# Designing a nanobody against a Campylobacter ACT domain-containing protein

Target, an ACT domain-containing protein from Campylobacter: MKLKIQSGEFVIKKIDKNATINLSDDLFCVVNEFDCYTIIKNKLKNSYNTQIFKAFYIDEIFDFSQSGILFEVLRPLKEECISVLVVSAYERDYIFVNKNDFDKVKKIIGL

Starting nanobody, numbered sequentially along the chain: DVQLQASGGGSVQAGGSLRLSCVASQNISNFFNMGWYRQVPGSQRERVALIAKQYTSYAGSVEGRFTISRDNAKNSIYLQMNNLKPEDSAVYYCRAVGRRIYWGQGTQVTVSS

Predicted complex (target, then binder):
């Protein structure tokens, strides 16, 4: 199994439906919710944010269900009470954690 | 393709010990974890023990009695089972998590009163 660190730091923001969202190099993910957009983007070096995220990913193509494998990666994180956000993309599963937890996460999963 | 060969099952009286072995056809350092599951007829397989690079995990019913270990040079994991009880009787399956979930054939453990 290939586990890799995603470079950079990330922020998660809520955006109003009337806003324009530009597909740029710093945009990671957009979720088109019924009443807003949720975006994940790279943290700008000058931005002020109280909550910063780091990520790693499972660099494996799975079948459509992705069951079992992701659970096994998340199991030890849940046992340590570490909150995650998962984005399951076509090529990879991305796991986002609070930056403050990331050193612990790396130790637990052997990054 | 990954193959897992489990062995070391048998019959033992309660209070006895057994050691299970599982040999993988690939380098076991490539797996996220490996472990042992067990199944009695009519029930789902239940987790017994897991081992990864940085952790081990045990089901509550076996903690303190069973020890999982690995030997990367032999591409093997082991389950040392001490103070065996009749309720430990089951088919024990080796499992590995890599690109997919892989299962061994199983080995029967029978603990008599």
């Amino acid at each position: 199994m290939k586990l890799k660190i995603q470079s950079g730091e990330f922020v998660i923001k809520k955006i109003d439906k009337n806003a324009t969202i530009n597909l740029s190099d710093d945009l990671f993910c957009v979720v088109n919710e019924f009443d807003c957009y949720t975006i994940i983007k790279n943290k700008l070096k000058n931005s002020y944010n109280t909550q910063i995220f780091k990520a790693f990913y499972i660099d494996e193509i799975f079948d459509f269900s992705q069951s079992g494998i992701l659970f096994e990666v998340l199991r030890p994180l849940k046992e340590e009470c570490i909150s995650v956000l998962v984005v399951s993309a076509y090529e990879r599963d991305y796991i986002f954690v609070n930056k403050n937890d990331f050193d612990k996460v790396k130790k637990i999963i052997g990054l | 393709d990954v193959q897992l060969q489990a062995s070391g099952g048998g019959s033992v009286q309660a209070g006895g010990s057994l050691r299970l072995s599982c040999v993988a056809s690939q380098n076991i350092s490539n797996f996220f974890n490996m472990g042992w599951y067990r199944q009695v007829p009519g029930s789902q397989r239940e987790r017994v023990a897991l081992i990864a690079k940085q952790y081990t995990s045990y089901a509550g019913s076996v903690e303190g009695r069973f020890t999982i270990s690995r030997d990367n040079a032999k591409n093997s994991i082991y389950l040392q089972m001490n103070n065996l009880k009749p309720e430990d009787s089951a088919v024990y399956y080796c499992r590995a998590v890599g690109r997919r979930i892989y299962w061994g054939q199983g080995t029967q453990v029978t603990v008599s009163s």

All structures and effects on binding described here are computed, not measured.

## Round 1

Problem: What does Q to G at position 54, in the binder's CDR2 loop, do to predicted binding?

Solution: The calculation favors it, and this becomes the working design. Q54 rests against target K107 and I108, whereas glycine makes no lasting contact. Losing contacts does not explain the gain, but a smaller, more flexible residue may help the loop settle.

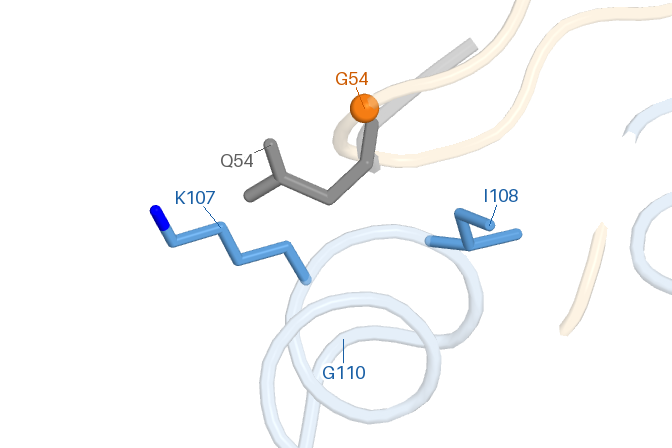
Q to G at position 54, with the old side chain gray, the new residue orange, and target K107, I108 and G110 blue. These views use one predicted model apiece and draw its polar contacts as dashes; the discussion ignores those that don't recur across predictions.

## Round 2

Problem: How does K to R at position 53, in CDR2, fare?

Solution: The prediction is about the same, so K53 stays. Lysine has no steady partner here, and the equally positive arginine only grazes target G110.

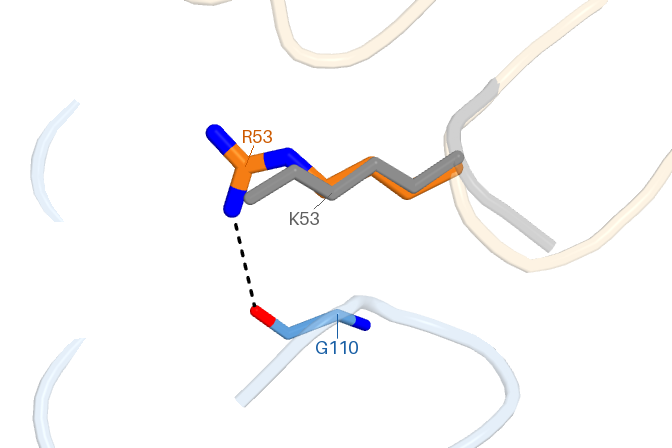
K to R at position 53, with target G110.

## Round 3

Problem: What follows from F to I at position 32 in CDR1, together with R to G at position 99 in CDR3?

Solution: The pair is strongly disfavored and is dropped. In the working design, F32 nestles among target M1, L3, E72, V73 and I109, a mostly hydrophobic patch, while R99 forms a salt bridge with target E60. The variant cannot be placed reliably on the target. Losing the ring, the charge or both could be responsible.

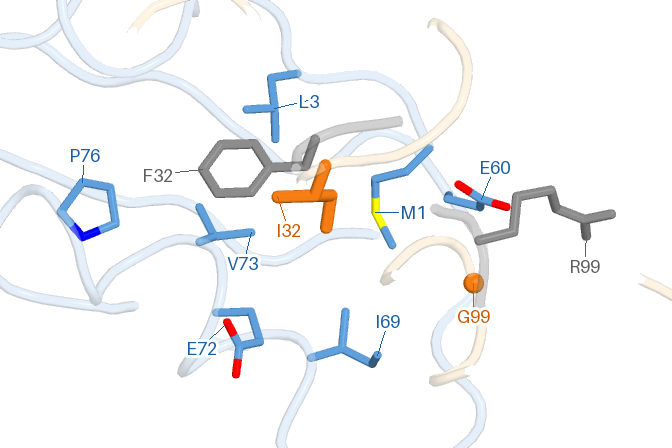
F to I at position 32 and R to G at position 99, with target residues including M1, L3, E60 and V73.

## Round 4

Problem: What about S to H at position 57 in CDR2, plus I to P at position 101 in CDR3?

Solution: The calculation heavily disfavors them, and neither is kept. S57 only brushes target E79, while I101 lies against target G68 and I69. No dependable complex emerges for the variant. Proline restricts the backbone and might distort CDR3, but its effect cannot be separated from histidine's.

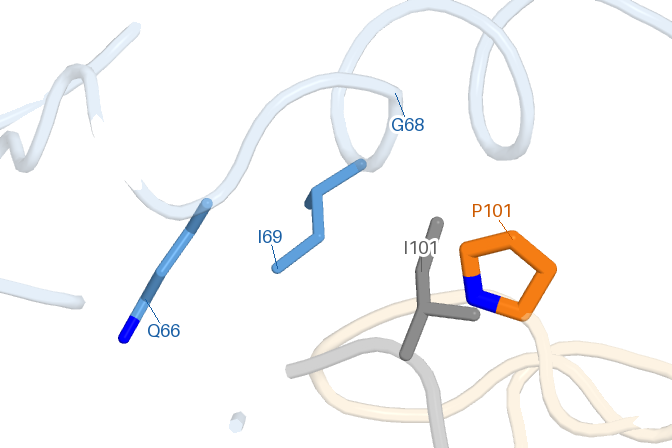
I to P at position 101, with target Q66, G68 and I69.

## Round 5

Problem: How does the design respond to S to F at position 57 in CDR2 and R to N at position 95 in CDR3?

Solution: The result is neutral, and the working design stands. F57, like serine, skims target E79. N95 gives up arginine's salt bridge with target E72 but also removes a positive charge near target R75.

Elsewhere, binder framework residue R47 gains packing with target R75 and a salt bridge with E79. Binder N33 loses its hydrogen bond to target E72, and binder L50 its packing with R75. These gains and losses may cancel.

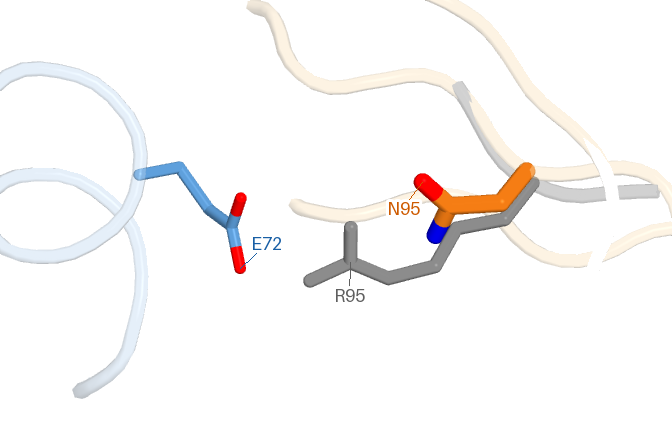
R to N at position 95, with target E72.

## Round 6

Problem: What is the effect of N to H at position 30, in CDR1?

Solution: Predicted binding hardly moves, and N30 is retained. Both residues form a backbone-to-backbone hydrogen bond with target M1, which probably makes the side chain less important.

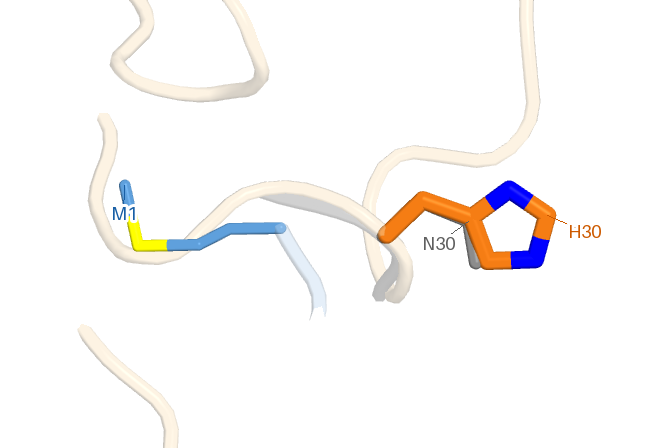
N to H at position 30, with target M1.

## Round 7

Problem: What happens with L to D at position 50 in CDR2 and G to L at position 98 in CDR3?

Solution: The calculation has no clear preference, so neither is adopted. D50 replaces leucine's packing against target R75 with a salt bridge, but brings its negative charge near target E72. L98 packs against target M1, where glycine only grazes M1 and I69. Binder R99 also loses its salt bridge with target E60, so the new contacts appear to come at a price.

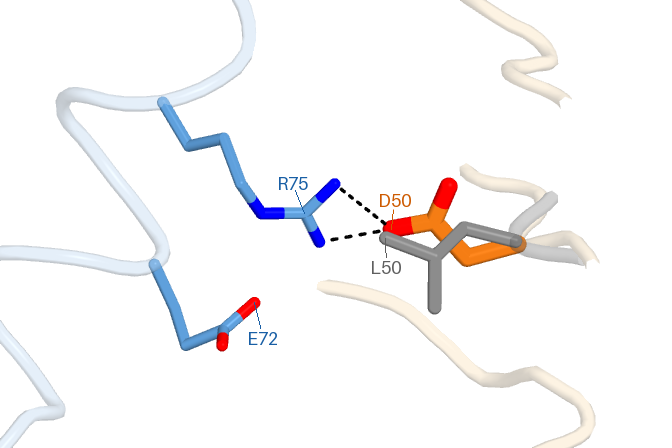
L to D at position 50, with target E72 and R75.

## Round 8

Problem: How does S to T at position 57, in CDR2, compare with the working design?

Solution: They come out about level, and S57 stays. Both small hydroxyl side chains make only glancing contact with target E79. Binder K53 gains packing with target G110, while binder L50 loses it with target R75.

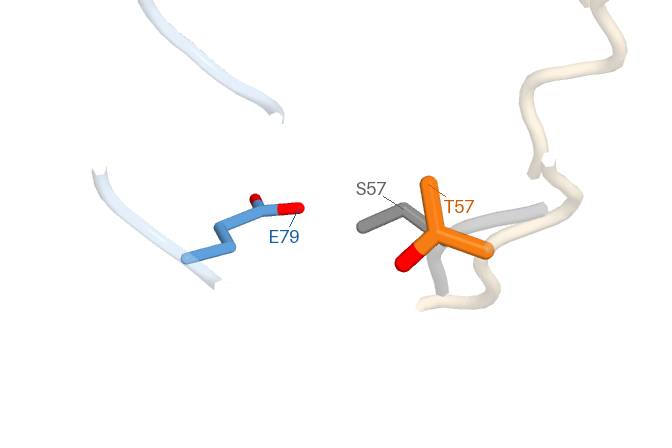
S to T at position 57, with target E79.

## Round 9

Problem: What comes of F to M at position 32 in CDR1, with R to Y at position 99 in CDR3?

Solution: This variant is disfavored by a wide margin and set aside. Methionine replaces the rigid ring on the target's hydrophobic patch with a flexible chain, and tyrosine cannot form arginine's salt bridge with target E60. Either could matter, and the modelled complex is too uncertain to show new contacts.

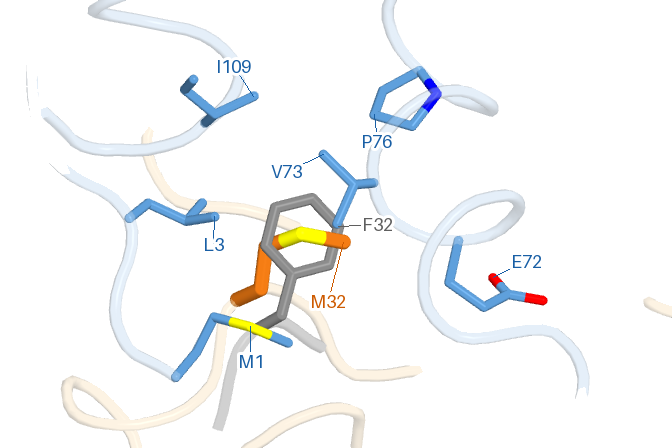
F to M at position 32, with target M1, L3, E72, V73, P76 and I109.

## Round 10

Problem: How do N to L at position 33 in CDR1 and R to K at position 95 in CDR3 fare?

Solution: They are neither favored nor disfavored, and are not kept. Leucine loses asparagine's hydrogen bond to target E72 and scarcely reaches that residue. Lysine preserves both the salt bridge with E72 and the like charge near target R75. The hydrogen bond seems dispensable in this setting.

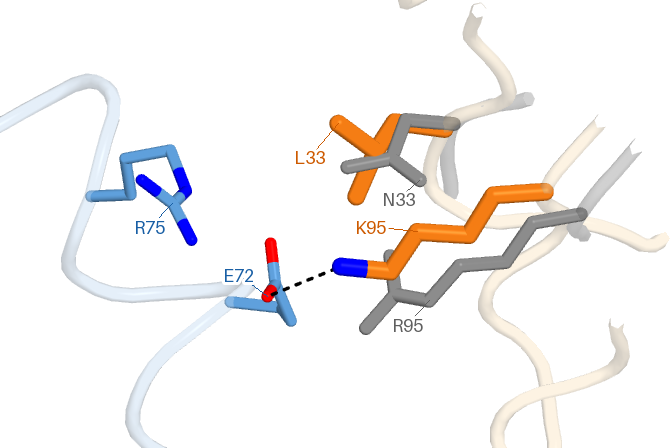
R to K at position 95 and N to L at position 33, with target E72 and R75.

## Round 11

Problem: What results from Y to V at position 55 in CDR2 and I to M at position 101 in CDR3?

Solution: Predicted binding is roughly preserved, and the working design is unchanged. Y55 lies on target P76, whereas V55 meets target E80 and I108. M101 exchanges isoleucine's contacts with target G68 and I69 for packing against E72 and a backbone hydrogen bond to Q66.

CDR1 contacts shift too. Binder F32 trades target E72 and I109 for I58 and F62, binder N33 gains a hydrogen bond to the E72 backbone, and binder N30 loses its bond with target M1. This suggests a different but comparable fit.

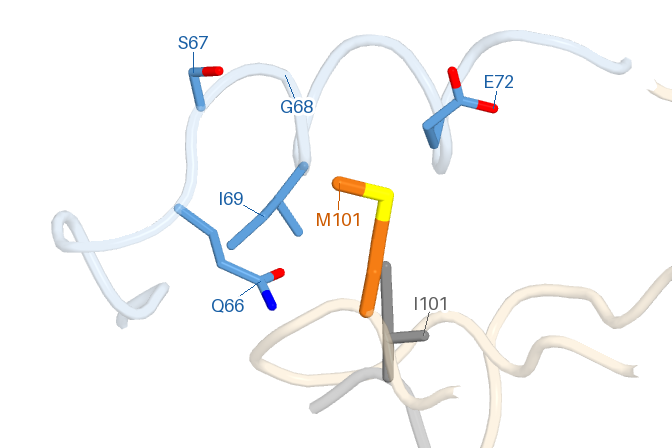
I to M at position 101, with target Q66, S67, G68, I69 and E72.

## Round 12

Problem: What if F to M at position 32 in CDR1 accompanies G to L at position 98 in CDR3?

Solution: The calculation strongly disfavors the pair, which is discarded. The ring on the hydrophobic patch is gone, bulk is added near target M1 and I69, and no trustworthy placement is found. Since L98 is tolerated in round 7 and M32 also features in round 9, methionine is the likelier cause, though it is never tested alone.

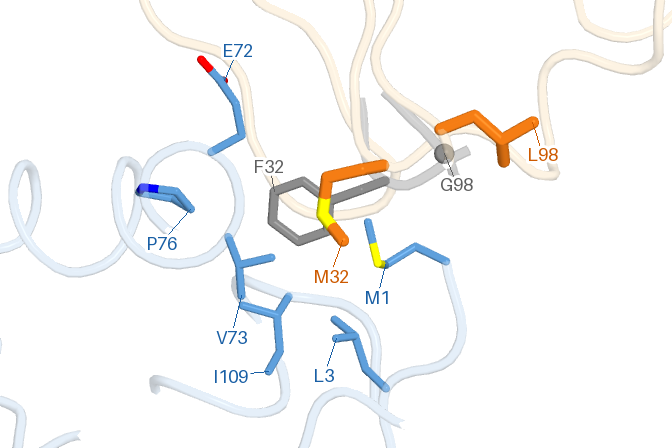
F to M at position 32 and G to L at position 98, with target residues including M1, L3, V73 and I109.

## Round 13

Problem: Within CDR1, what do N to D at position 30 and F to L at position 32 do?

Solution: The prediction changes little, so neither is carried forward. D30 keeps the backbone hydrogen bond with target M1. L32 still covers target M1, E72 and V73 but misses L3 and I109, while binder K53 gains packing and a hydrogen bond with the backbone of target G110. An aromatic ring is apparently not essential in this combination.

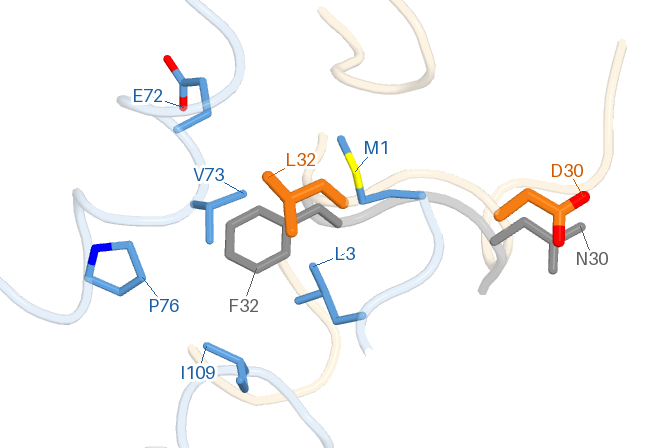
F to L at position 32 and N to D at position 30, with target residues including M1, E72 and V73.

## Round 14

Problem: Within CDR3, how do R to N at position 95 and R to K at position 99 turn out?

Solution: The calculation finds a near tie, and both arginines stay. N95 has no stable target contact, and K99 lies against target E60 without a salt bridge. The bridges to target E72 and E60 may contribute little, or relief of repulsion with target R75 may offset their loss.

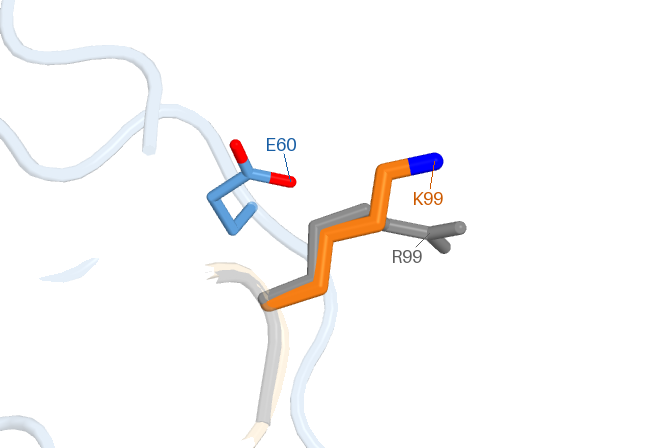
R to K at position 99, with target E60.

## Round 15

Problem: What does Y to M at position 55, in CDR2, do?

Solution: It is sharply disfavored, so Y55 remains. Tyrosine rests on target P76, and with methionine no reliable complex is predicted. Aromatic rings pack well against proline, yet valine is tolerated alongside M101 in round 11. Perhaps flexible methionine reproduces neither tyrosine's fit nor valine's alternative one.

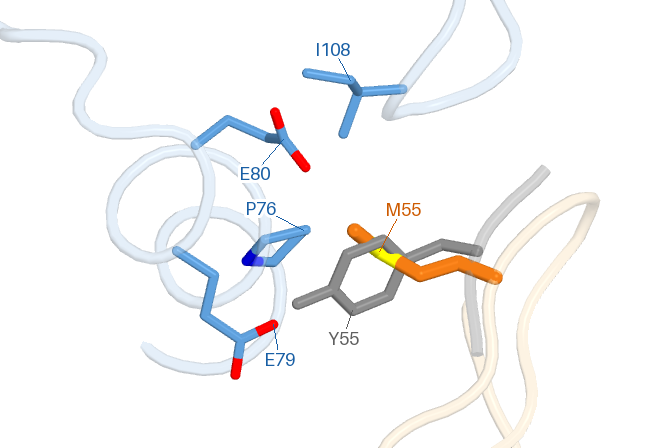
Y to M at position 55, with target P76, E79, E80 and I108.

## Round 16

Problem: What is the effect of A to G at position 52 and T to I at position 56, both in CDR2?

Solution: The pair is favored by the calculation and joins the working design. Neither position holds a steady target contact before or after, but binder G54, between them, gains a backbone-to-backbone hydrogen bond with target I108. The substitutions may reshape the loop, although their separate contributions are unknown.

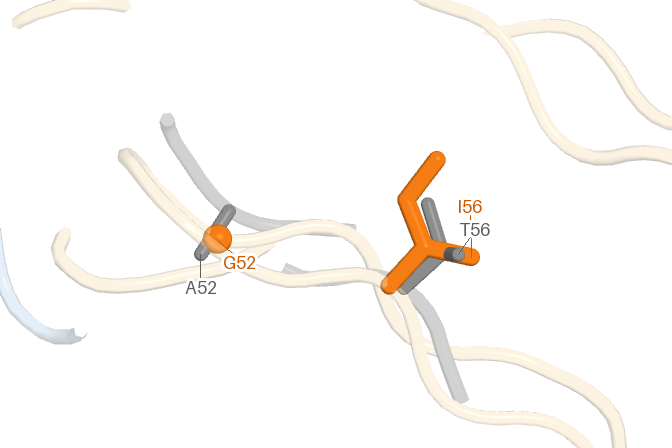
A to G at position 52 and T to I at position 56.

## What this target wants from a binder

The best design overall is: DVQLQASGGGSVQAGGSLRLSCVASQNISNFFNMGWYRQVPGSQRERVALIGKGYISYAGSVEGRFTISRDNAKNSIYLQMNNLKPEDSAVYYCRAVGRRIYWGQGTQVTVSS

It carries A to G at position 52, Q to G at position 54 and T to I at position 56. The calculation favors it greatly over the start, with moderate confidence in the interface.

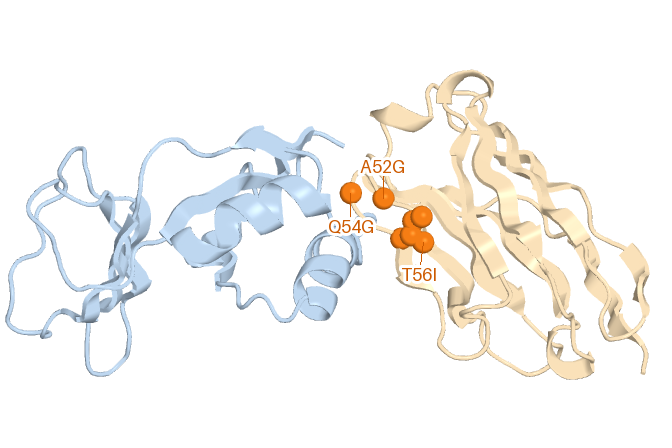
The final complex, with the target pale blue, the binder pale orange and side chains that differ from the start as orange spheres.

The predictions favor two aromatic anchors: binder F32 on target M1, L3, E72, V73, P76 and I109, and binder Y55 on target P76 and I108. Leucine at 32 and valine at 55 are each tolerated within a pair. Methionine at 55 is strongly disfavored, as are the tested pairs containing methionine or isoleucine at 32, or proline at 101.

Around target E72 and R75, binder N33 supplies a hydrogen bond, R95 a salt bridge, and L50 and V97 nonpolar packing. The variants tried here bring no predicted gain, perhaps because a charge attracted to one of these target residues is repelled by the other. Binder position 30 holds target M1 through its backbone and accepts several side chains.

The predicted gains all come from CDR2, where the calculation favors glycine at 54, then glycine at 52 together with isoleucine at 56. In that loop, the G54 backbone bonds with target I108, K53 rests against target G110, and S57 forms a hydrogen bond with target E79.